Side-chain swaps in a nanobody against a MarR family regulator

The target is a MarR family DNA-binding transcriptional regulator from Succinivibrio, or possibly one domain of it.

Target sequence: MKHCIVALSSTLHRFAREFLERQLKENGLKGIVPSHGDILASLYQKQTLTMQELAGRINRTKATTTVLVDKLEKLELVSRVKSEKDSRVYLVSLTEKGKSYEQLFNQIAENMNSRVMNNLTEDEANLLENLLTRAISGFNK

Starting nanobody, numbered sequentially along the chain: QVQLVETGGGLVQPGGSLRLSCTASGFTVSKEIMTWYRQAPGKQRELVAVIFVINGLTNYTDSVRGRFTISRDNTKNMVYLQMNSLKPEDTAVYYCNVSLDNSWGQGTQVTVSS

Here is the predicted structure of the unmutated complex.
């Protein structure tokens, strides 16, 4: 059997993204893609973040993160204000509407986790995560 | 075309109850996130209640939690807001809205006054 780690990881990622897109659409979250969900998930964990902190957390450029935040702000799920410490820095926070969606996004995240783990034991999932992390670290140079 | 019509508002004494109705056309209520908002004179519109597509999942702003209940009737394509233990602070125009859409009706006036 060939070693197909990269191909299988790519396939898993593509199916996971397609699953999330369907979950978002089926739950009435029109115009929201998985990367928007990543921003909201970050804000559910820490109520206020700078644009730079968000970009780091979701592993996107600041420019891409700004476009994603623009959409969420238009949908009134987040708001943005200048930092009192540094007027060149924007702070992004959940609105009351955005906070009200937390249980929905938590359920979608749980549905994804359950789908990935359906055929894995807890020990197998932990081992897989450790092994993938080691493989990824080989590219940190 | 999405249309939303709010009814059921009126004048009520403090401690009283009202049930607001939102009649929807142009879309299926059970497939959308539906929200009630209110706007008092001179104030910004504020979220009151939301009902999600998932199995009766709802949420409320803190000032109405335990007093108001959002629900829907999928056979009539309608959303409701049951408002109990009304206070003068609840006086506002109430709007229903598809939560991720800019479509609004005319609203229905609720006035709580002794």
């Amino acid at each position: 059997m060939k070693h197909c780690i990269v191909a299988l990881s790519s396939t898993l990622h593509r199916f996971a993204r397609e699953f999330l897109e369907r979950q978002l659409k089926e739950n009435g979250l029109k115009g929201i893609v998985p990367s928007h969900g990543d921003i909201l998930a970050s804000l559910y964990q820490k109520q206020t973040l700078t644009m730079q902190e968000l970009a780091g957390r979701i592993n996107r450029t600041k420019a891409t993160t700004t476009v994603l935040v623009d959409k969420l702000e238009k949908l009134e799920l987040v708001s943005r204000v200048k930092s009192e410490k540094d007027s060149r820095v924007y702070l992004v926070s959940l609105t009351e509407k955005g906070k009200s969606y937390e249980q929905l996004f938590n359920q979608i995240a749980e549905n994804m986790n359950s789908r990935v783990m359906n055929n894995l034991t807890e020990d197998e999932a932990n081992l897989l995560e450790n092994l993938l992390t080691r493989a990824i670290s080989g590219f940190n140079k | 075309q999405v249309q939303l019509v709010e009814t059921g508002g009126g004048l009520v004494q403090p401690g009283g109850s009202l049930r607001l109705s939102c009649t929807a056309s142009g879309f299926t209520v059970s497939k959308e996130i539906m929200t009630w908002y209110r706007q008092a004179p001179g104030k910004q519109r504020e979220l009151v209640a939301v009902i999600f597509v998932i199995n009766g999942l709802t949420n409320y702003t803190d000032s109405v939690r335990g007093r108001f209940t959002i629900s829907r009737d999928n056979t009539k394509n309608m959303v409701y807001l049951q408002m109990n233990s009304l206070k003068p602070e609840d006086t506002a125009v109430y709007y229903c809205n598809v939560s991720l859409d800019n479509s609004w009706g005319q609203g229905t006036q609720v006035t709580v006054s002794s």

All structures and changes in binding described here are computational predictions, not measurements.

The first candidate carries I33L in CDR1, and the consequence is greatly weakened predicted binding. The binder's Ile33 rests against the target's Leu29 and Tyr101, whereas with leucine the nanobody cannot be placed reliably. Since the two side chains are isomers, shape probably matters here. The starting design remains the current lead.

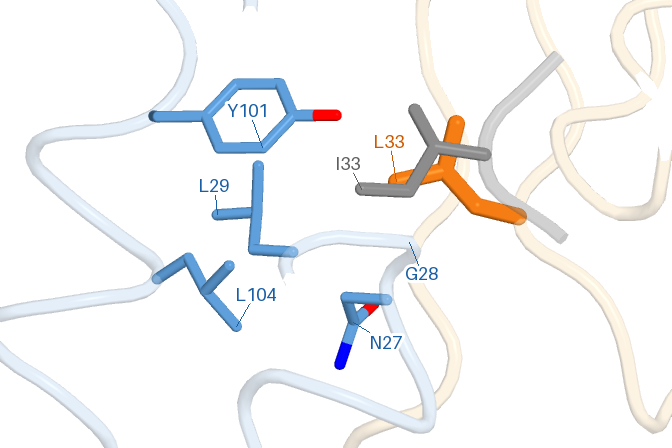
The I33L swap near target Leu29 and Tyr101, with the old side chain gray, the new one orange and target residues blue. In every panel, a dashed line is a polar contact in that particular model; only those that persist from model to model count as bonds in the text.

The I54H variant, altered in CDR2, is predicted to engage the target more strongly than the current lead does. Isoleucine lies against target Asn27, Leu104 and Gln107, while histidine only grazes Glu26 and Asn27. These sparser contacts do not explain the gain, but the swap is carried forward.

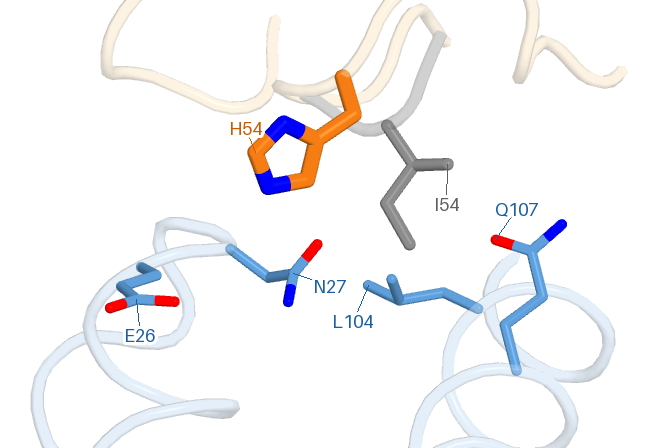
I54H with target Glu26, Asn27, Leu104 and Gln107.

The E32Y change in CDR1 seems to hurt modelled binding badly. A salt bridge to target Lys30 gives way to contact with Gly28, suggesting that a neutral ring cannot replace the charge. The binder's framework gains contacts with target Glu76 and Lys97, but its Ser99 loses hydrogen bonds and its Leu100 leaves target Leu29.

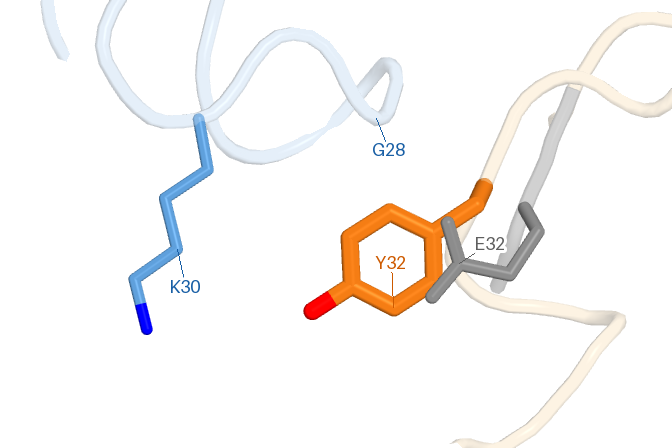
E32Y with target Gly28 and Lys30.

The consequence of L57M in CDR2 is essentially preserved predicted binding. Methionine, also hydrophobic, keeps leucine's contacts with target Gln103 and Leu104 and reaches Gln107 without evident benefit. The current lead retains leucine.

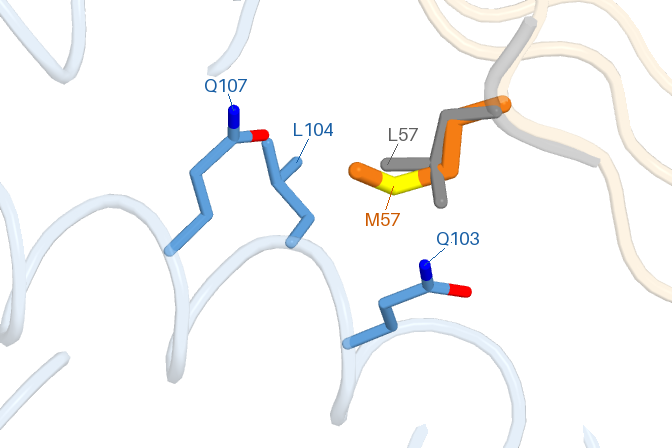
L57M beside target Gln103, Leu104 and Gln107.

The L100W variant, altered in CDR3, is expected to engage the target less strongly than the current lead does. Leucine nestles among target Leu29, Leu75, Leu77 and Tyr101, whereas tryptophan merely brushes Lys30 and is probably too bulky for this hydrophobic patch. Binder Ser99 also loses its hydrogen bond to target Tyr101.

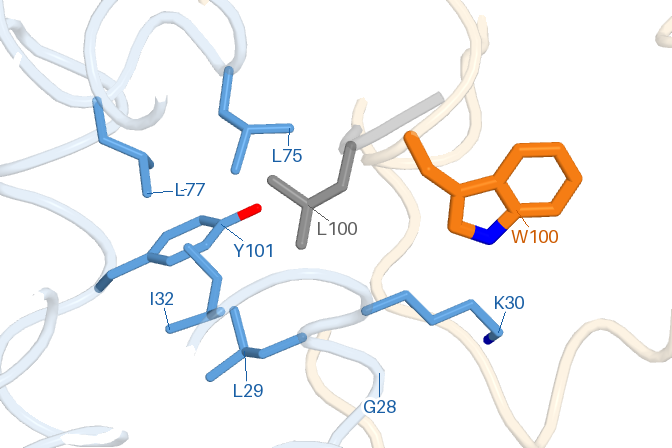
L100W among target Leu29, Lys30, Leu75, Leu77 and Tyr101.

The V53P change in CDR2 appears to hurt predicted binding severely. Valine sits against target Asn27, but proline yields no dependable model of the complex. Its ring restricts the backbone and removes an amide hydrogen, which may distort the loop.

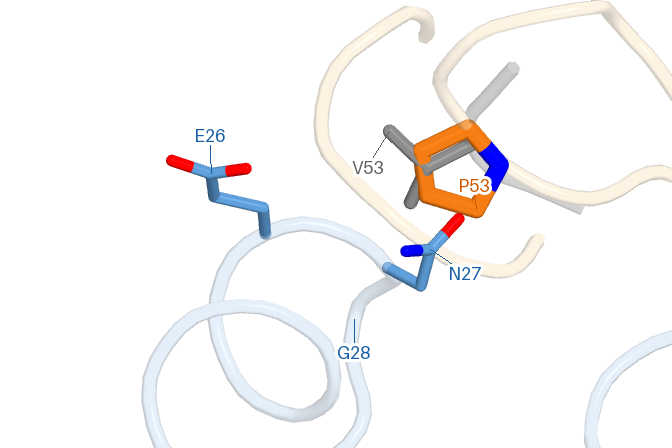
V53P near target Glu26, Asn27 and Gly28.

The result of S99K in CDR3 is much weaker computed binding. Serine hydrogen-bonds to target Tyr101 and, through its own backbone, to Lys97. With lysine no trustworthy arrangement emerges, perhaps because a long, positive side chain fits poorly beside the target's own lysine.

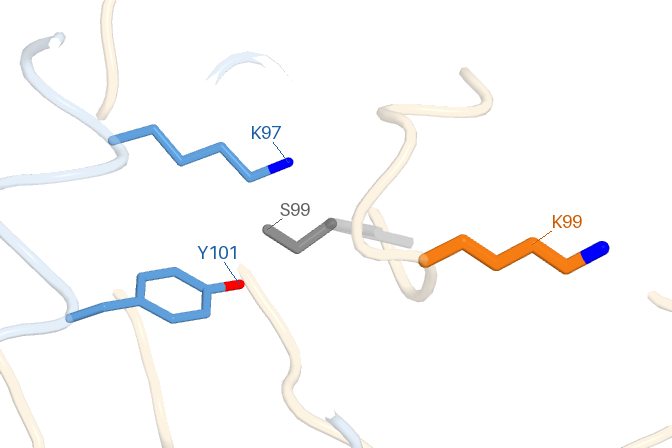
S99K with target Lys97 and Tyr101.

The F52M variant, altered in CDR2, is predicted to hold the target far less strongly than the current lead does. Both side chains touch target Tyr101 and Leu104, though a flexible chain may cover them less well than a flat ring. Binder Asn59 also loses its hydrogen bond to the backbone of target Ser100.

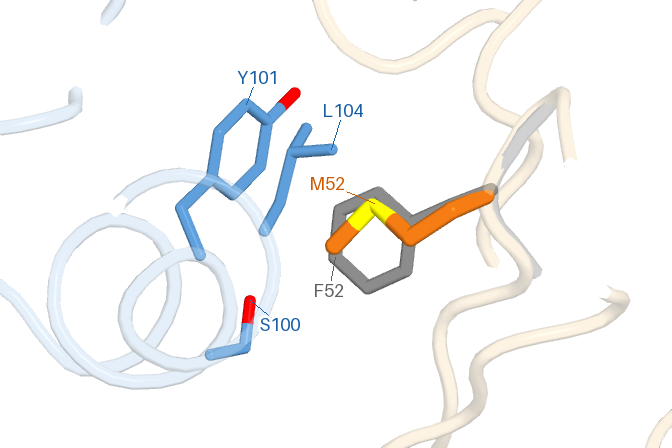
F52M beside target Ser100, Tyr101 and Leu104.

The L100M change in CDR3 seems to help modelled binding. Methionine keeps contact with target Leu29, Leu75 and Tyr101 and trades Leu77 for Ile32. Its unbranched, flexible chain plausibly adapts better to this hydrophobic patch. The candidate, carrying I54H and L100M, becomes the current lead.

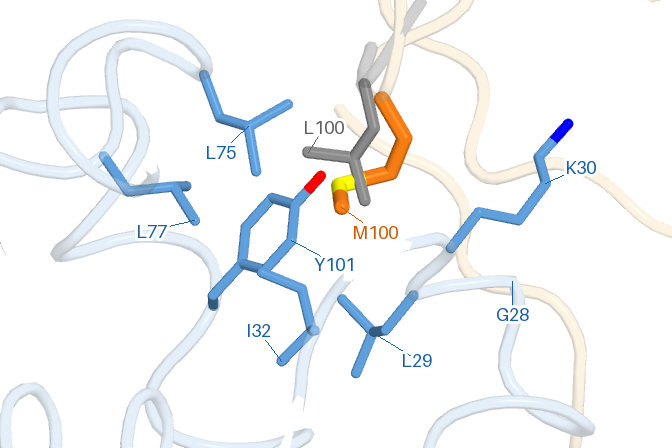
L100M among target Leu29, Ile32, Leu75, Leu77 and Tyr101.

The consequence of N59S in CDR2 is strengthened predicted binding. Asparagine lies against target Ser100 and hydrogen-bonds to its backbone, while serine keeps the contact without the bond. A smaller residue may sit more comfortably, although the contacts alone do not account for the improvement. The swap joins the current lead.

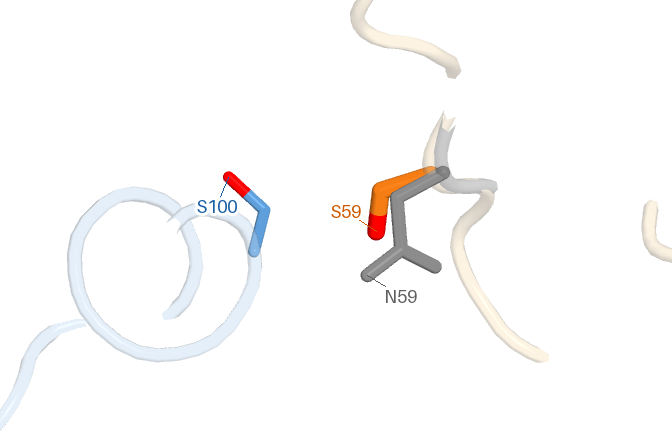
N59S next to target Ser100.

The L57K variant in CDR2 is expected to engage the target much less strongly than the current lead does. Leucine's contacts with target Gln103 and Leu104 vanish, and lysine finds no stable partner, suggesting that this stretch of helix prefers a nonpolar neighbour. A new hydrogen bond from binder Tyr37 to target Glu76 does not compensate.

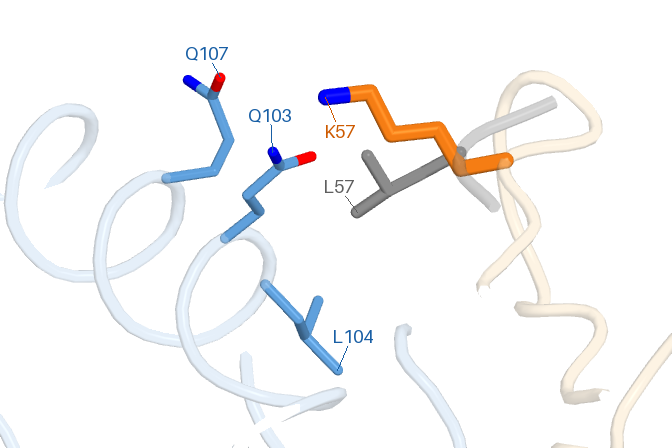
L57K with target Gln103, Leu104 and Gln107.

The S99N change in CDR3 seems to do considerable harm to computed binding. Asparagine still hydrogen-bonds to target Lys97 and Tyr101, but the bond from the binder's backbone to Lys97 disappears. The larger side chain also presses against Tyr101 and may displace binder Met100, which loses contact with target Ile32 and Tyr101.

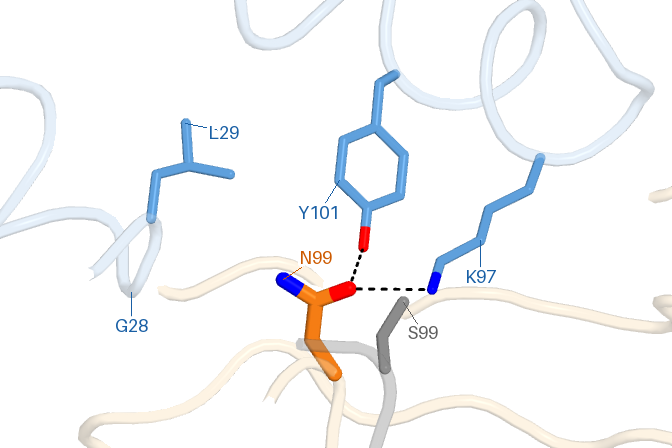
S99N near target Lys97 and Tyr101.

The effect of M100V in CDR3 is sharply weakened predicted binding. Methionine spans target Leu29, Ile32, Leu75 and Tyr101, whereas valine, probably too short, makes no lasting contact. The neighbouring binder Ser99 loses its hydrogen bonds too, so these positions appear to support each other.

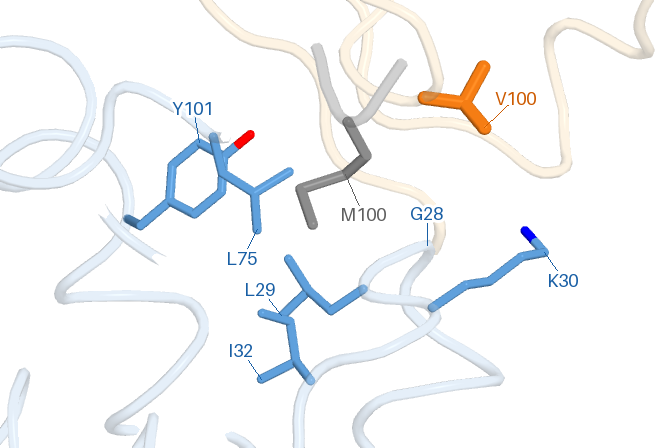
M100V among target Leu29, Ile32, Leu75 and Tyr101.

The F52H variant in CDR2 is modelled as binding far less strongly than the current lead. Histidine retains phenylalanine's contacts with target Tyr101 and Leu104 and adds a hydrogen bond to the backbone of target Ser100. That bond apparently cannot offset placing a smaller, more polar ring on a hydrophobic surface.

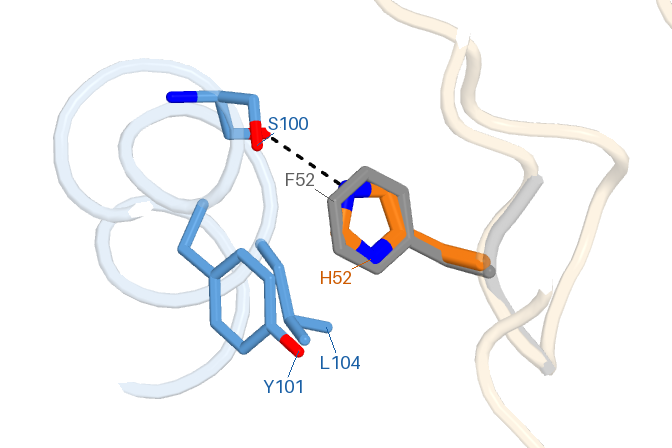
F52H with target Ser100, Tyr101 and Leu104.

The F52I change at the same position seems to hurt predicted binding. Isoleucine keeps target Leu104 but exchanges Tyr101 for Asn27, suggesting that hydrophobicity without the ring is insufficient. Elsewhere, binder His54 loses a hydrogen bond that it makes to the backbone of target Glu26 in the current lead, and binder Val53 parts from target Asn27.

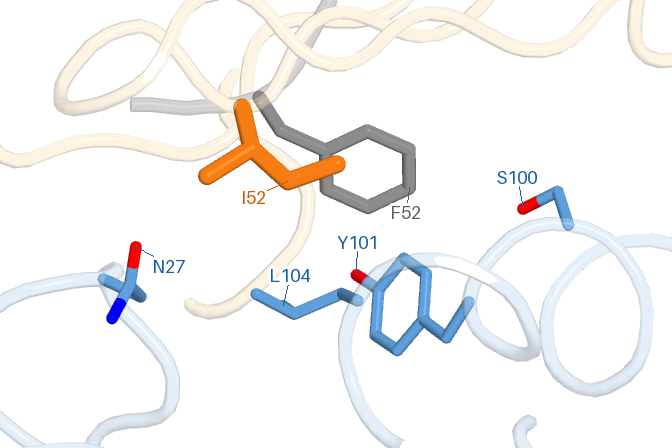
F52I beside target Asn27, Tyr101 and Leu104.

The consequence of T58Q in CDR2 is roughly unchanged computed binding. Threonine and glutamine both only skim target Gln103, as might be expected at the rim of an interface. Binder Ser99 loses a hydrogen bond to target Lys97 without evident cost, and the swap is not kept.

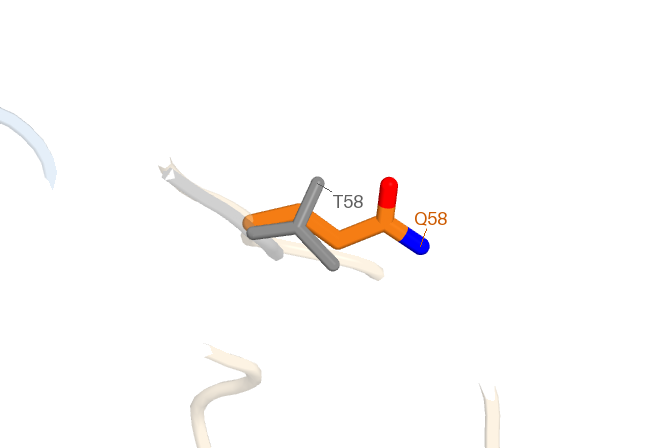
The T58Q swap, with no target residue near enough to be drawn.

The F52W variant in CDR2 is predicted to engage the target far less strongly than the current lead does. Phenylalanine fits against target Tyr101 and Leu104, whereas tryptophan leaves the nanobody's placement uncertain. The double ring may be too large, though there are no reliable contacts to confirm this.

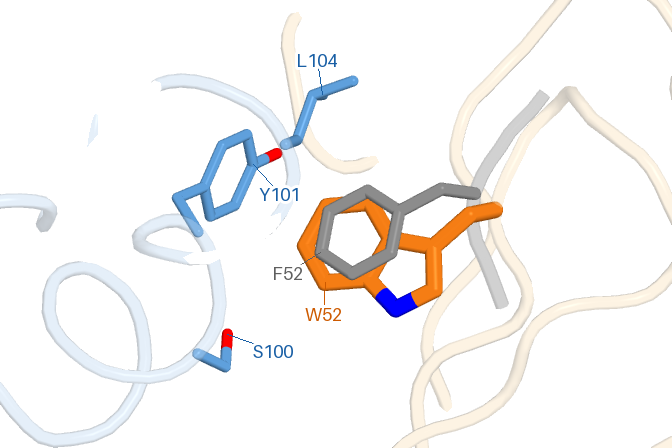
F52W near target Ser100, Tyr101 and Leu104.

The best design overall combines I54H, N59S and L100M. It is predicted to bind far better than the starting nanobody, and its interface is modelled with confidence.

Final sequence: QVQLVETGGGLVQPGGSLRLSCTASGFTVSKEIMTWYRQAPGKQRELVAVIFVHNGLTSYTDSVRGRFTISRDNTKNMVYLQMNSLKPEDTAVYYCNVSMDNSWGQGTQVTVSS

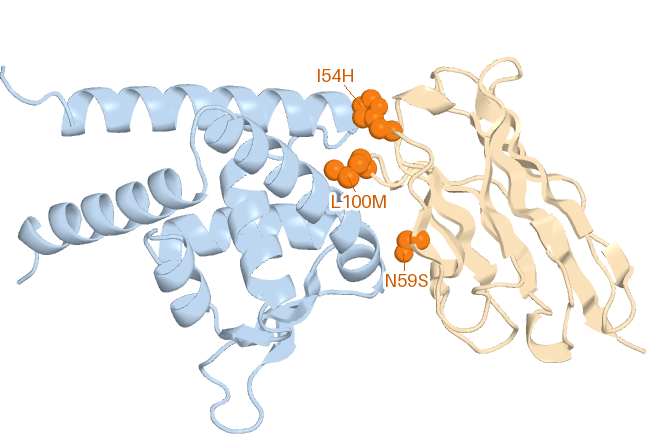
The whole final complex, with the target pale blue, the binder pale orange and the side chains changed by I54H, N59S and L100M as orange spheres.

The predictions favor a binder that covers the target's hydrophobic surface around Leu29, Tyr101 and Leu104 with closely fitted side chains. On the binder, this means isoleucine at 33, phenylalanine at 52, leucine or methionine at 57, and a long, flexible methionine at 100. Around this core, they favor an acidic Glu32 paired with target Lys30, a small Ser99 hydrogen-bonded to target Lys97 and Tyr101, Val53 against target Asn27, His54 beside target Glu26 and Asn27, and a compact Ser59 against target Ser100.

On the same evidence, a binder should avoid tyrosine in place of the charge at 32, leucine at 33, proline at 53, lysine at 57, larger residues at 99, and very bulky or short ones at 100. Phe52 is best left alone, since every replacement tried lowers predicted binding, even one that adds a hydrogen bond.